# Substitutions in a minibinder against GreA

The target is the transcription elongation factor GreA from Turicibacter: MKEKQQHLTLEGIKKFQDELDHLQQVRMEEIKVKLQEARAQGDLSENAEYDAAREEQAMVYERIQELQYILKNAVVIESDENSEVITIGSTVSYQEEETDEQMTYKIVGSAEANPFEAKISNESPIAQALMGKRVGDVAMVSTPKGIVTVVILDVQ

The starting design is a helical minibinder of 67 residues: QRDLRRALRRFLERIGDSESSQRSPLRFLSEDEVRRFLREFRRLVENEEEARILRRMERIWEELRRR

A model of the two together, with the target as the first chain:
């Protein structure tokens, strides 16, 4: 199995390391206590609480393994604060031509991507269309429903 | 967890008024990104309001996948 490089900002590496530490040091201990208390209360005949804790344990373990993989394969990306050219690590503001809606996203590696935090993967259609462009440029984004034109307003 | 839920609410405000896949921010994301984000949202759902929002996002995504 080939291991895939995980492009991360320094902020992303710290965040994932903090999450991993929290899962290992705090969450697993909390689940251990939940399992002990569920067993003590009614043996396993009151199984819903025990079953839920077991499911939670499995989910936490899976996340721990995922984070360990990401961090093992991490490659640091650094933003160039003085660059006018959009690269991975850039924060880009753009406006959709037809709707005048403005959006701001940070372009990051796939592992760090999270639209809830305004971070998009460098592999996403919007990031691909923006890559290499400058303020004032027009980019054409291929979407499932057709081509959308955006104008780049700011790059940081 | 509080910062993530705050970000979730802001994101939902951006897509919450859209009934159409044509205007959804999801159209700008890769299929893998959307699947991962929906999976993470499912882990965060704590109430029926959030569950309804998740179902709406899933519906919008299914519409985007159709031609």
């Amino acid at each position: 199995m080939k291991e895939k490089q995980q492009h991360l900002t320094l902020e992303g590496i710290k965040k994932f390391q903090d999450e991993l530490d929290h899962l290992q040091q705090v969450r697993m201990e909390e689940i251990k206590v939940k399992l002990q208390e569920a067993r003590a209360q009614g043996d396993l005949s009151e199984n819903a609480e025990y079953d839920a804790a077991r499911e939670e344990q499995a989910m936490v373990y899976e996340r721990i393994q995922e984070l360990q993989y990401i961090l093992k394969n991490a490659v640091v990306i650094e933003s160039d604060e003085n660059s006018e050219v959009i690269t991975i690590g850039s924060t880009v503001s753009y406006q959709e031509e037809e709707t005048d809606e403005q959006m701001t996203y940070k372009i990051v590696g796939s592992a760090e991507a999270n639209p809830f935090e305004a971070k998009i993967s460098n592999e996403s259609p919007i990031a691909q269309a923006l890559m290499g462009k400058r303020v004032g440029d027009v980019a054409m984004v291929s979407t499932p429903k057709g081509i959308v034109t955006v104008v780049i307003l700011d790059v940081q | 967890q509080r910062d993530l839920r705050r970000a979730l609410r802001r994101f939902l405000e951006r897509i919450g008024d859209s009934e159409s896949s044509q205007r959804s921010p999801l159209r700008f994301l890769s299929e893998d990104e959307v699947r991962r984000f929906l999976r993470e949202f499912r882990r965060l759902v704590e109430n029926e309001e959030e569950a309804r929002i998740l179902r709406r996002m899933e519906r919008i995504w299914e519409e985007l996948r159709r031609r």

The site on GreA combines strand residues, including Y94, E96, E101, M103, Y105, V141, V148 and V150, with a helical stretch at P125 and I126 and loops bearing P115, F116, T143 and K145. All structures and binding effects described here are computed, and none are measured.

Each trial alters the working design, meaning the best design so far, and is compared with it. At first this is the starting design, which cannot be placed reliably on the target.

## Trial 1: F28S+E63R

Does the F28S+E63R variant retain, exceed or fall short of the binding of the working design? It is predicted to fall short, and neither substitution is kept.

F28S replaces a large aromatic side chain in the binder's second helix with a small polar one, while E63R reverses a charge in its fourth helix. Neither design has a dependable pose, so contacts cannot explain the loss or assign it to either substitution.

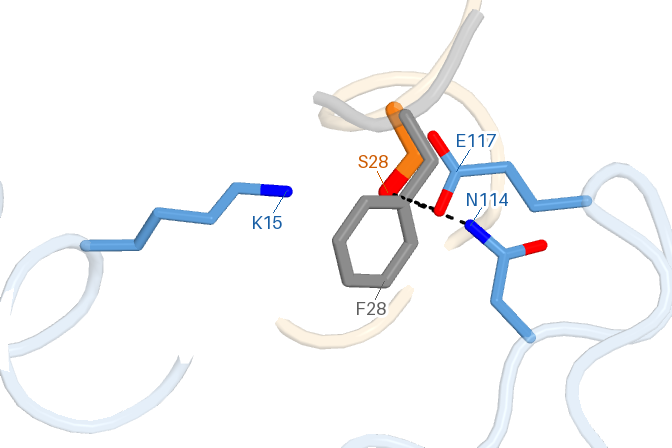
F28S near target K15, N114 and E117, with the old binder laid onto the new pose, the old side chain in gray, the new one in orange and target residues in blue. Throughout, dashed lines are the polar contacts of just the one model drawn; a bond that most other predictions lack is treated as absent in the text.

## Trial 2: F28Y

Might the F28Y variant be expected to bind the target more poorly? Yes, poorer binding is expected, and F28 stays.

Tyrosine keeps the ring and adds only a hydroxyl. This suggests that binder position 28 is sensitive to extra polarity or length, although the placement remains too uncertain to show why.

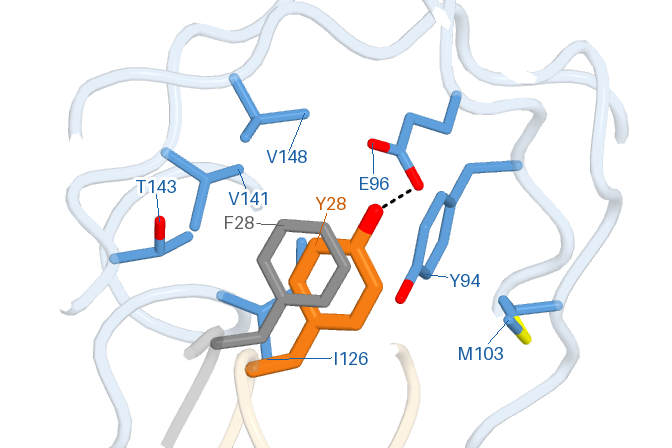
F28Y among target Y94, E96, M103, I126, V141, T143 and V148.

## Trial 3: A7N

Would A7N be a step backward for this binder? No, the prediction is more like standing still, and the working design keeps A7.

A methyl side chain in the binder's first helix becomes a larger, polar amide. With no trustworthy pose before or after, the result says little about what this position would prefer in a settled interface.

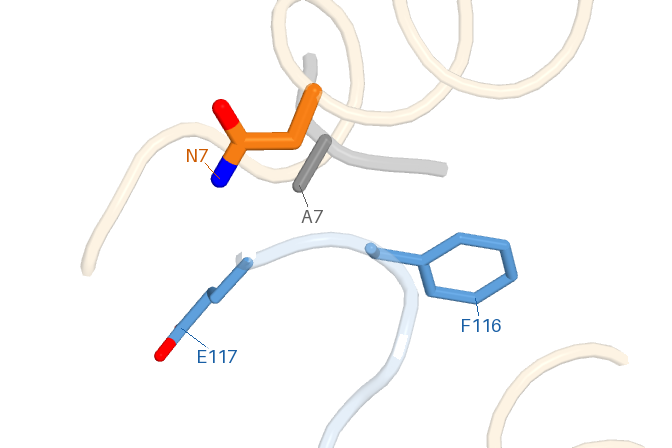
A7N beside target F116 and E117.

## Trial 4: I15F+R23S

Does I15F+R23S match, exceed or fall short of the working design's binding? It is predicted to exceed it, and both substitutions are carried forward.

The binder now takes a well-defined position on GreA. Its new F15, in the first helix, rests against target M103, whose flexible, sulfur-containing side chain is a good partner for an aromatic ring. Binder S23, in the second helix, has no consistent partner on the target. The ring offers the more visible explanation, but removing the arginine may also help, and the pair does not separate these effects.

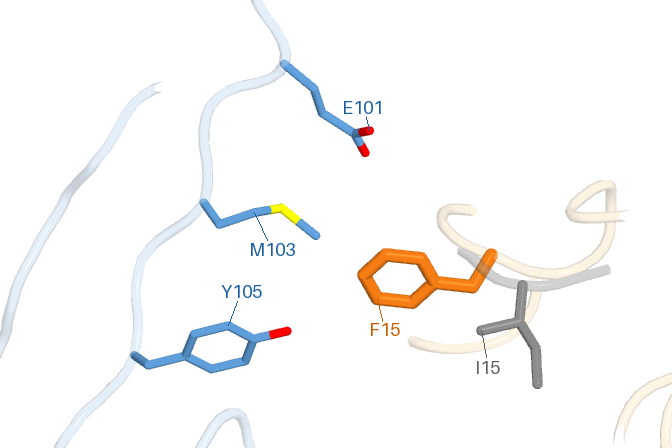
I15F with target E101, M103 and Y105.

## Trial 5: E40S

Might E40S be expected to weaken binding? No; predicted binding is similar, and the substitution is not adopted.

Binder E40, in the third helix, only grazes target F116, and serine does the same. A carboxylate has little to offer that nonpolar ring, which may be why removing it costs so little.

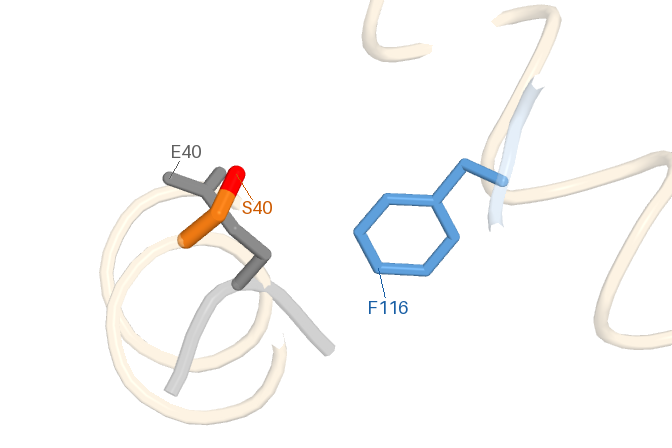
E40S next to target F116.

## Trial 6: R27H+E40V

Would R27H+E40V set this binder back? Yes, predicted binding worsens greatly, and the pair is dropped.

In the working design, R27 of the second helix forms a salt bridge with target E96 and lies against target T143, while binder E40 merely brushes target F116. The variant no longer has a reliable pose. Histidine is shorter than arginine and mostly uncharged, so losing the salt bridge is a plausible cause. Valine is a poor helix former, however, and E40V may contribute.

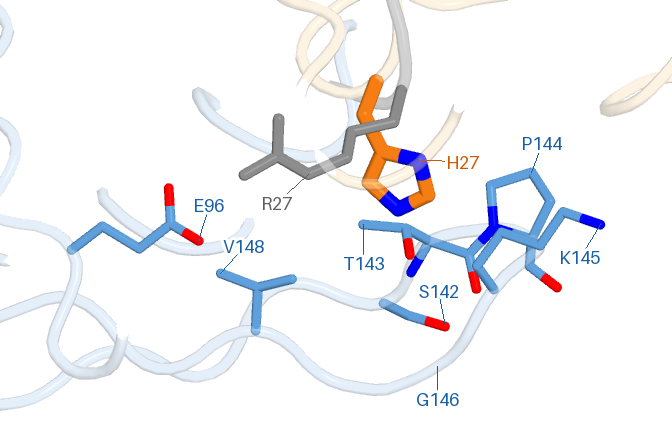
R27H, with the variant laid onto the earlier design's pose, near target E96, T143, K145 and V148.

## Trial 7: P25L

Does the P25L variant retain, exceed or fall short of the working design's binding? In the prediction it exceeds it, and L25 joins the working design.

Proline at this position in the second helix scarcely reaches target Y105, whereas leucine packs against the ring. Hydrogen bonds also appear nearby, from binder S20 and S21 to target E101 and from binder S24 to target E96, although binder R14 loses its packing against target M103. Leucine supplies both a larger nonpolar surface and the backbone NH that proline lacks, so it may help this helix settle against the target's strands.

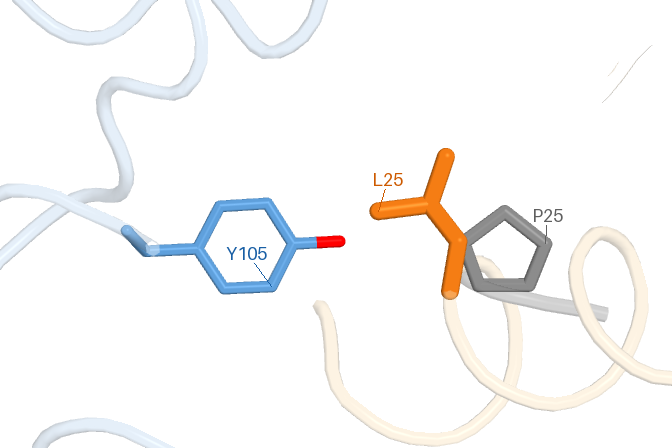
P25L beside target Y105.

## Trial 8: E33T

Might the E33T variant bind the target more poorly? Yes, much poorer binding is expected, so E33 remains.

From the binder's third helix, E33 hydrogen bonds to the backbone of target S121 and sits against target S124. Threonine loses those interactions and touches target P115 instead. It is probably too short to reach the same backbone, and the new packing seems a poor replacement.

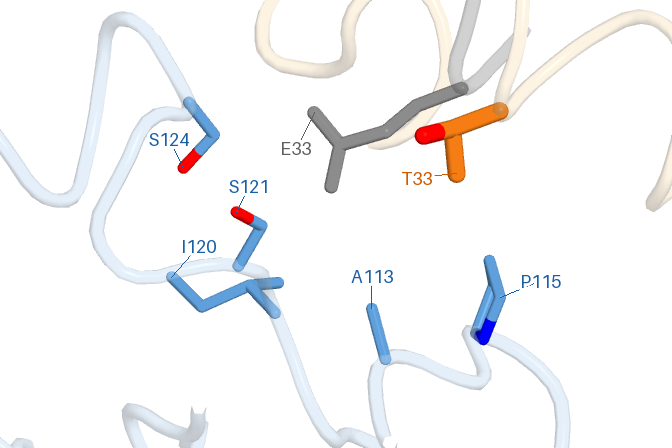
E33T with target A113, P115, I120, S121 and S124.

## Trial 9: R66S

Would R66S be a step backward? No, modelled binding stays about level, and the working design is unchanged.

Binder R66, in the fourth helix, makes a backbone hydrogen bond with target K145, while serine makes no lasting contact. The bond appears dispensable, perhaps because it lies near the end of the chain, where helices often fray.

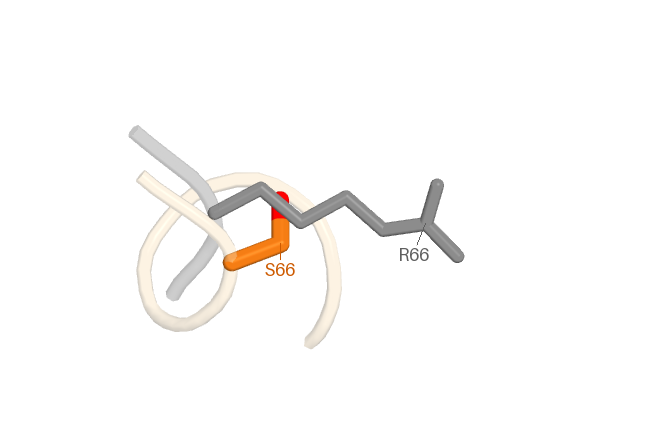
R66S, with no target residue close enough to be drawn.

## Trial 10: D3E+R66S

Does D3E+R66S retain, exceed or fall short of the working design's binding? It is predicted to retain it, and neither substitution is taken up.

Binder D3, in the first helix, has no stable target contact. The longer glutamate forms a salt bridge with target K15 but also approaches the negative charge of target E117. Binder S66 gives up the backbone hydrogen bond to target K145 for a glancing touch, and binder L25 gains packing against target P115. Attraction and repulsion may roughly cancel, a reason to judge any new salt bridge together with its neighbors.

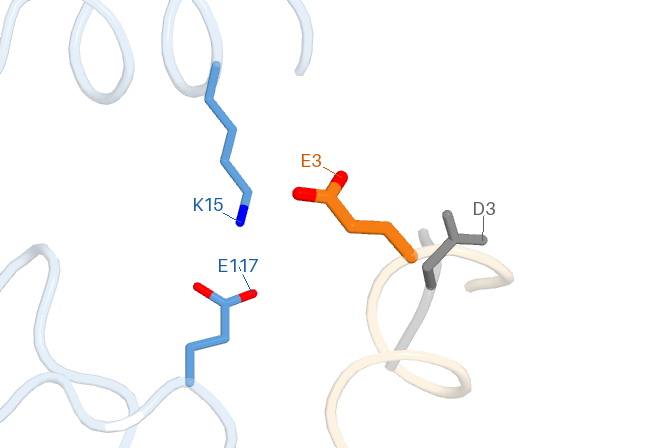
D3E with target K15 and E117.

## Trial 11: S20T+R27L

Might S20T+R27L be expected to bind more poorly? Yes, weaker binding is predicted, and the pair is set aside.

Both substitutions lie in the binder's second helix. T20 trades serine's hydrogen bond to target E101 for packing against target T99 and E101. Binder L27 still contacts target T143 and adds target K145, but cannot form arginine's salt bridge with target E96. Binder E33 also loses its packing against target S124. Depriving E96 of a polar partner is a likely cost, though this trial does not isolate it.

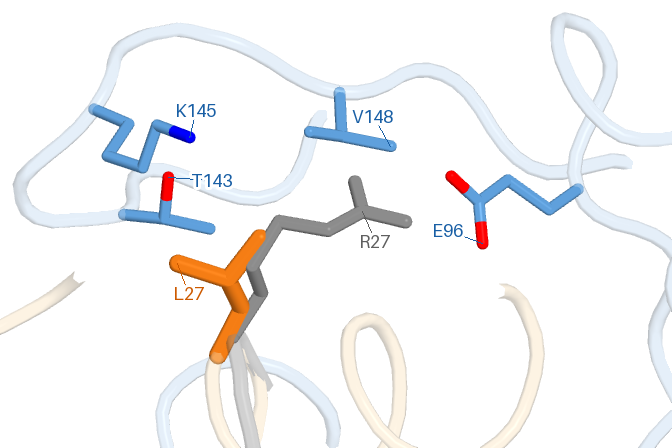
R27L among target E96, T143, K145 and V148.

## Trial 12: L25I+R27Y

Would L25I+R27Y be a step backward for this binder? No, it is computed to hold its ground, and the working design keeps L25 and R27.

Isoleucine shifts the packing of binder position 25 from target Y105 to M103. Tyrosine at position 27 replaces the salt bridge to target E96 with a hydrogen bond, and lies against target E96, T143, K145 and V148. Meanwhile binder L64 loses its packing against K145. A polar link to E96 plus broader packing may be able to stand in for arginine's charge, although the two substitutions could also offset each other.

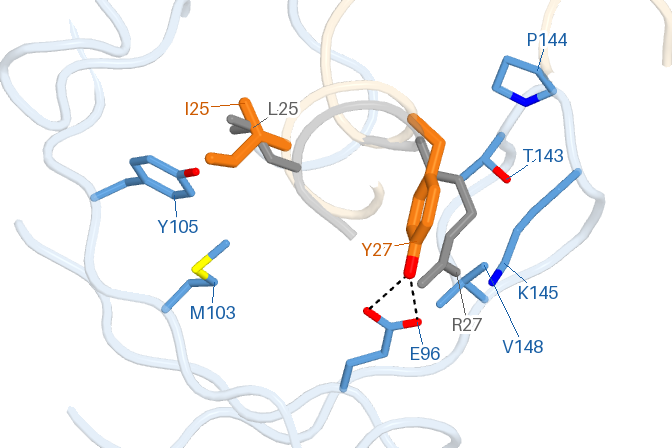
L25I+R27Y with target E96, M103, Y105, T143, K145 and V148.

## Trial 13: R14H+F28A

Does R14H+F28A match, exceed or fall short of the working design's binding? It is predicted to fall far short, and both substitutions are discarded.

Binder F28 fills a largely nonpolar pocket formed by target Y94, E96, I126, V141, T143, V148 and V150. Alanine keeps the backbone-to-backbone hydrogen bond with I126 but packs against that residue alone. In the binder's first helix, R14H removes only faint contacts with target M103, T104 and A118, and elsewhere binder S24 gains packing against M103. The emptied pocket is the likelier cause, though a share for R14H cannot be excluded.

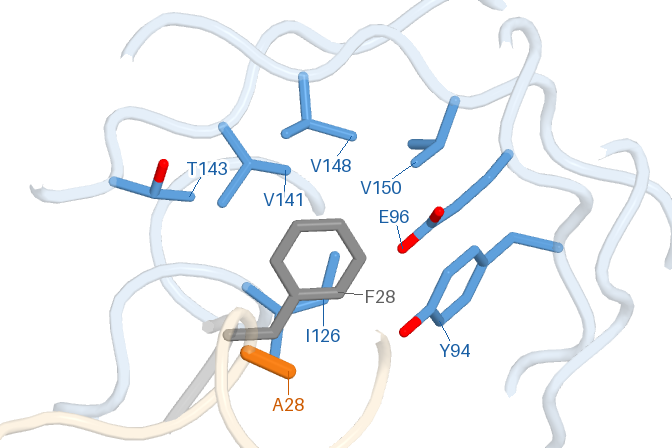
F28A among target Y94, E96, I126, V141, T143, V148 and V150.

## Trial 14: F28I+R36L

Might F28I+R36L be expected to weaken binding? Yes, the prediction is poorer, and the working design stands.

Isoleucine at binder position 28 contacts target Y105 and I126, but loses the rest of the pocket and the backbone hydrogen bond. Binder R27 also stops packing against target T143. Position 36, in the binder's third helix, has no persistent target contact as arginine or leucine. Unless R36L acts indirectly, it seems that hydrophobicity alone is not enough and the pocket prefers the reach of a flat ring.

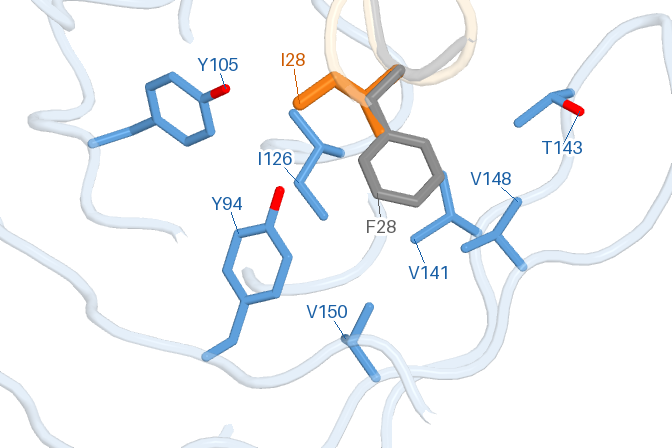
F28I with target Y94, Y105, I126, V141, T143, V148 and V150.

## Trial 15: L4E+S20T

Would L4E+S20T be a step backward? No, it is a predicted step forward, and both substitutions enter the working design.

Binder L4, in the first helix, only skims target N114, and glutamate there has no regular target contact. Binder T20 again exchanges a hydrogen bond to target E101 for packing against T99 and E101. The gain could come from threonine's added methyl, from a more water-friendly residue at position 4, or from both. Since S20T also appears in trial 11, the loss there now points more toward R27L.

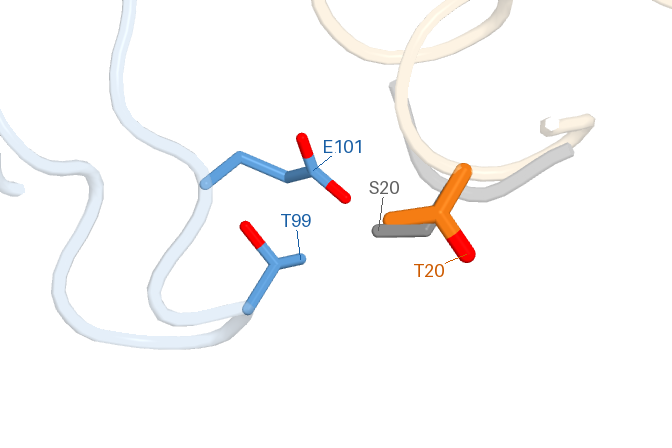
S20T beside target T99 and E101.

## Trial 16: F15Y+S24V

Does F15Y+S24V retain, exceed or fall short of the working design's binding? It is predicted to fall short, and neither substitution is kept.

Binder Y15 preserves the packing against target M103 and adds a hydrogen bond to target Y105. In the binder's second helix, V24 loses serine's hydrogen bond to target E96 and leans on M103 instead. Losing a polar partner for E96 may outweigh the new contacts, but the tyrosine hydroxyl could carry its own cost.

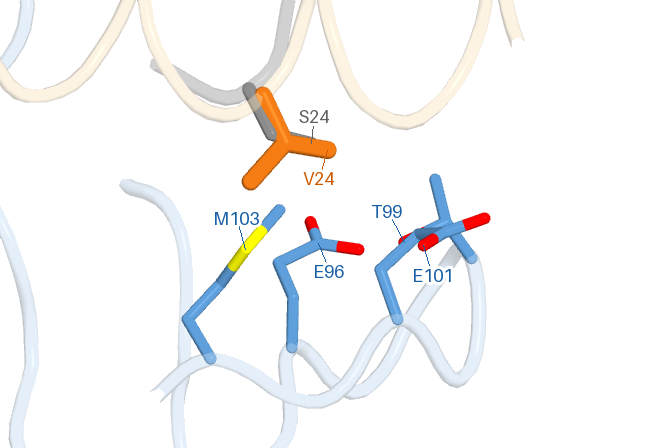
S24V with target E96, T99, E101 and M103.

## What GreA wants from a binder

The best design overall comes from trial 15 and carries L4E+I15F+S20T+R23S+P25L. It has a confidently modelled interface and is predicted to bind far better than the start.

Its sequence is: QRDERRALRRFLERFGDSETSQSSLLRFLSEDEVRRFLREFRRLVENEEEARILRRMERIWEELRRR

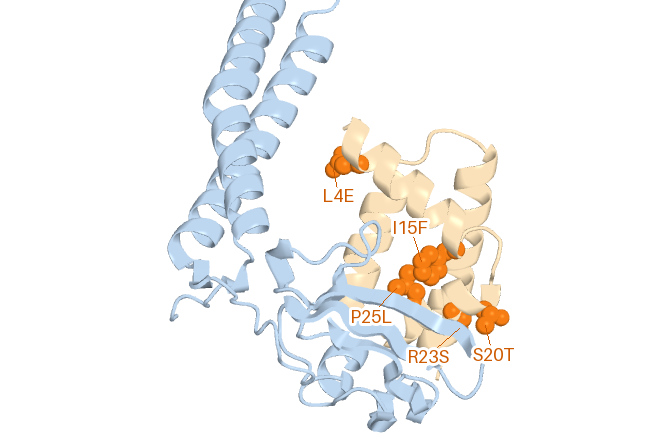
The whole final complex, with the target in pale blue, the binder in pale orange and the side chains that differ from the start as orange spheres.

The predictions favor an interface centered on the binder's second helix, with phenylalanine at position 28 in the pocket lined by target Y94, I126, V141, T143, V148 and V150. Nearby they favor leucine over proline at position 25, against target Y105. Phenylalanine at 15, against target M103, and threonine at 20, against target T99 and E101, also fit, though each arrives with another substitution. Binder A7, L8, F11, F37 and F41 surround target F116, a nonpolar patch that the trials leave largely untested.

The favored polar contacts are a long glutamate at binder position 33, reaching the backbone of target S121, and hydrogen bond donors facing the target's acids: binder S21 toward E101, and binder S24 and R27 toward E96. Tyrosine may also serve at position 27.

The predictions argue against shrinking binder F28 or adding a hydroxyl to it, shortening E33 to threonine, and replacing the polar partners of target E96 with nonpolar side chains.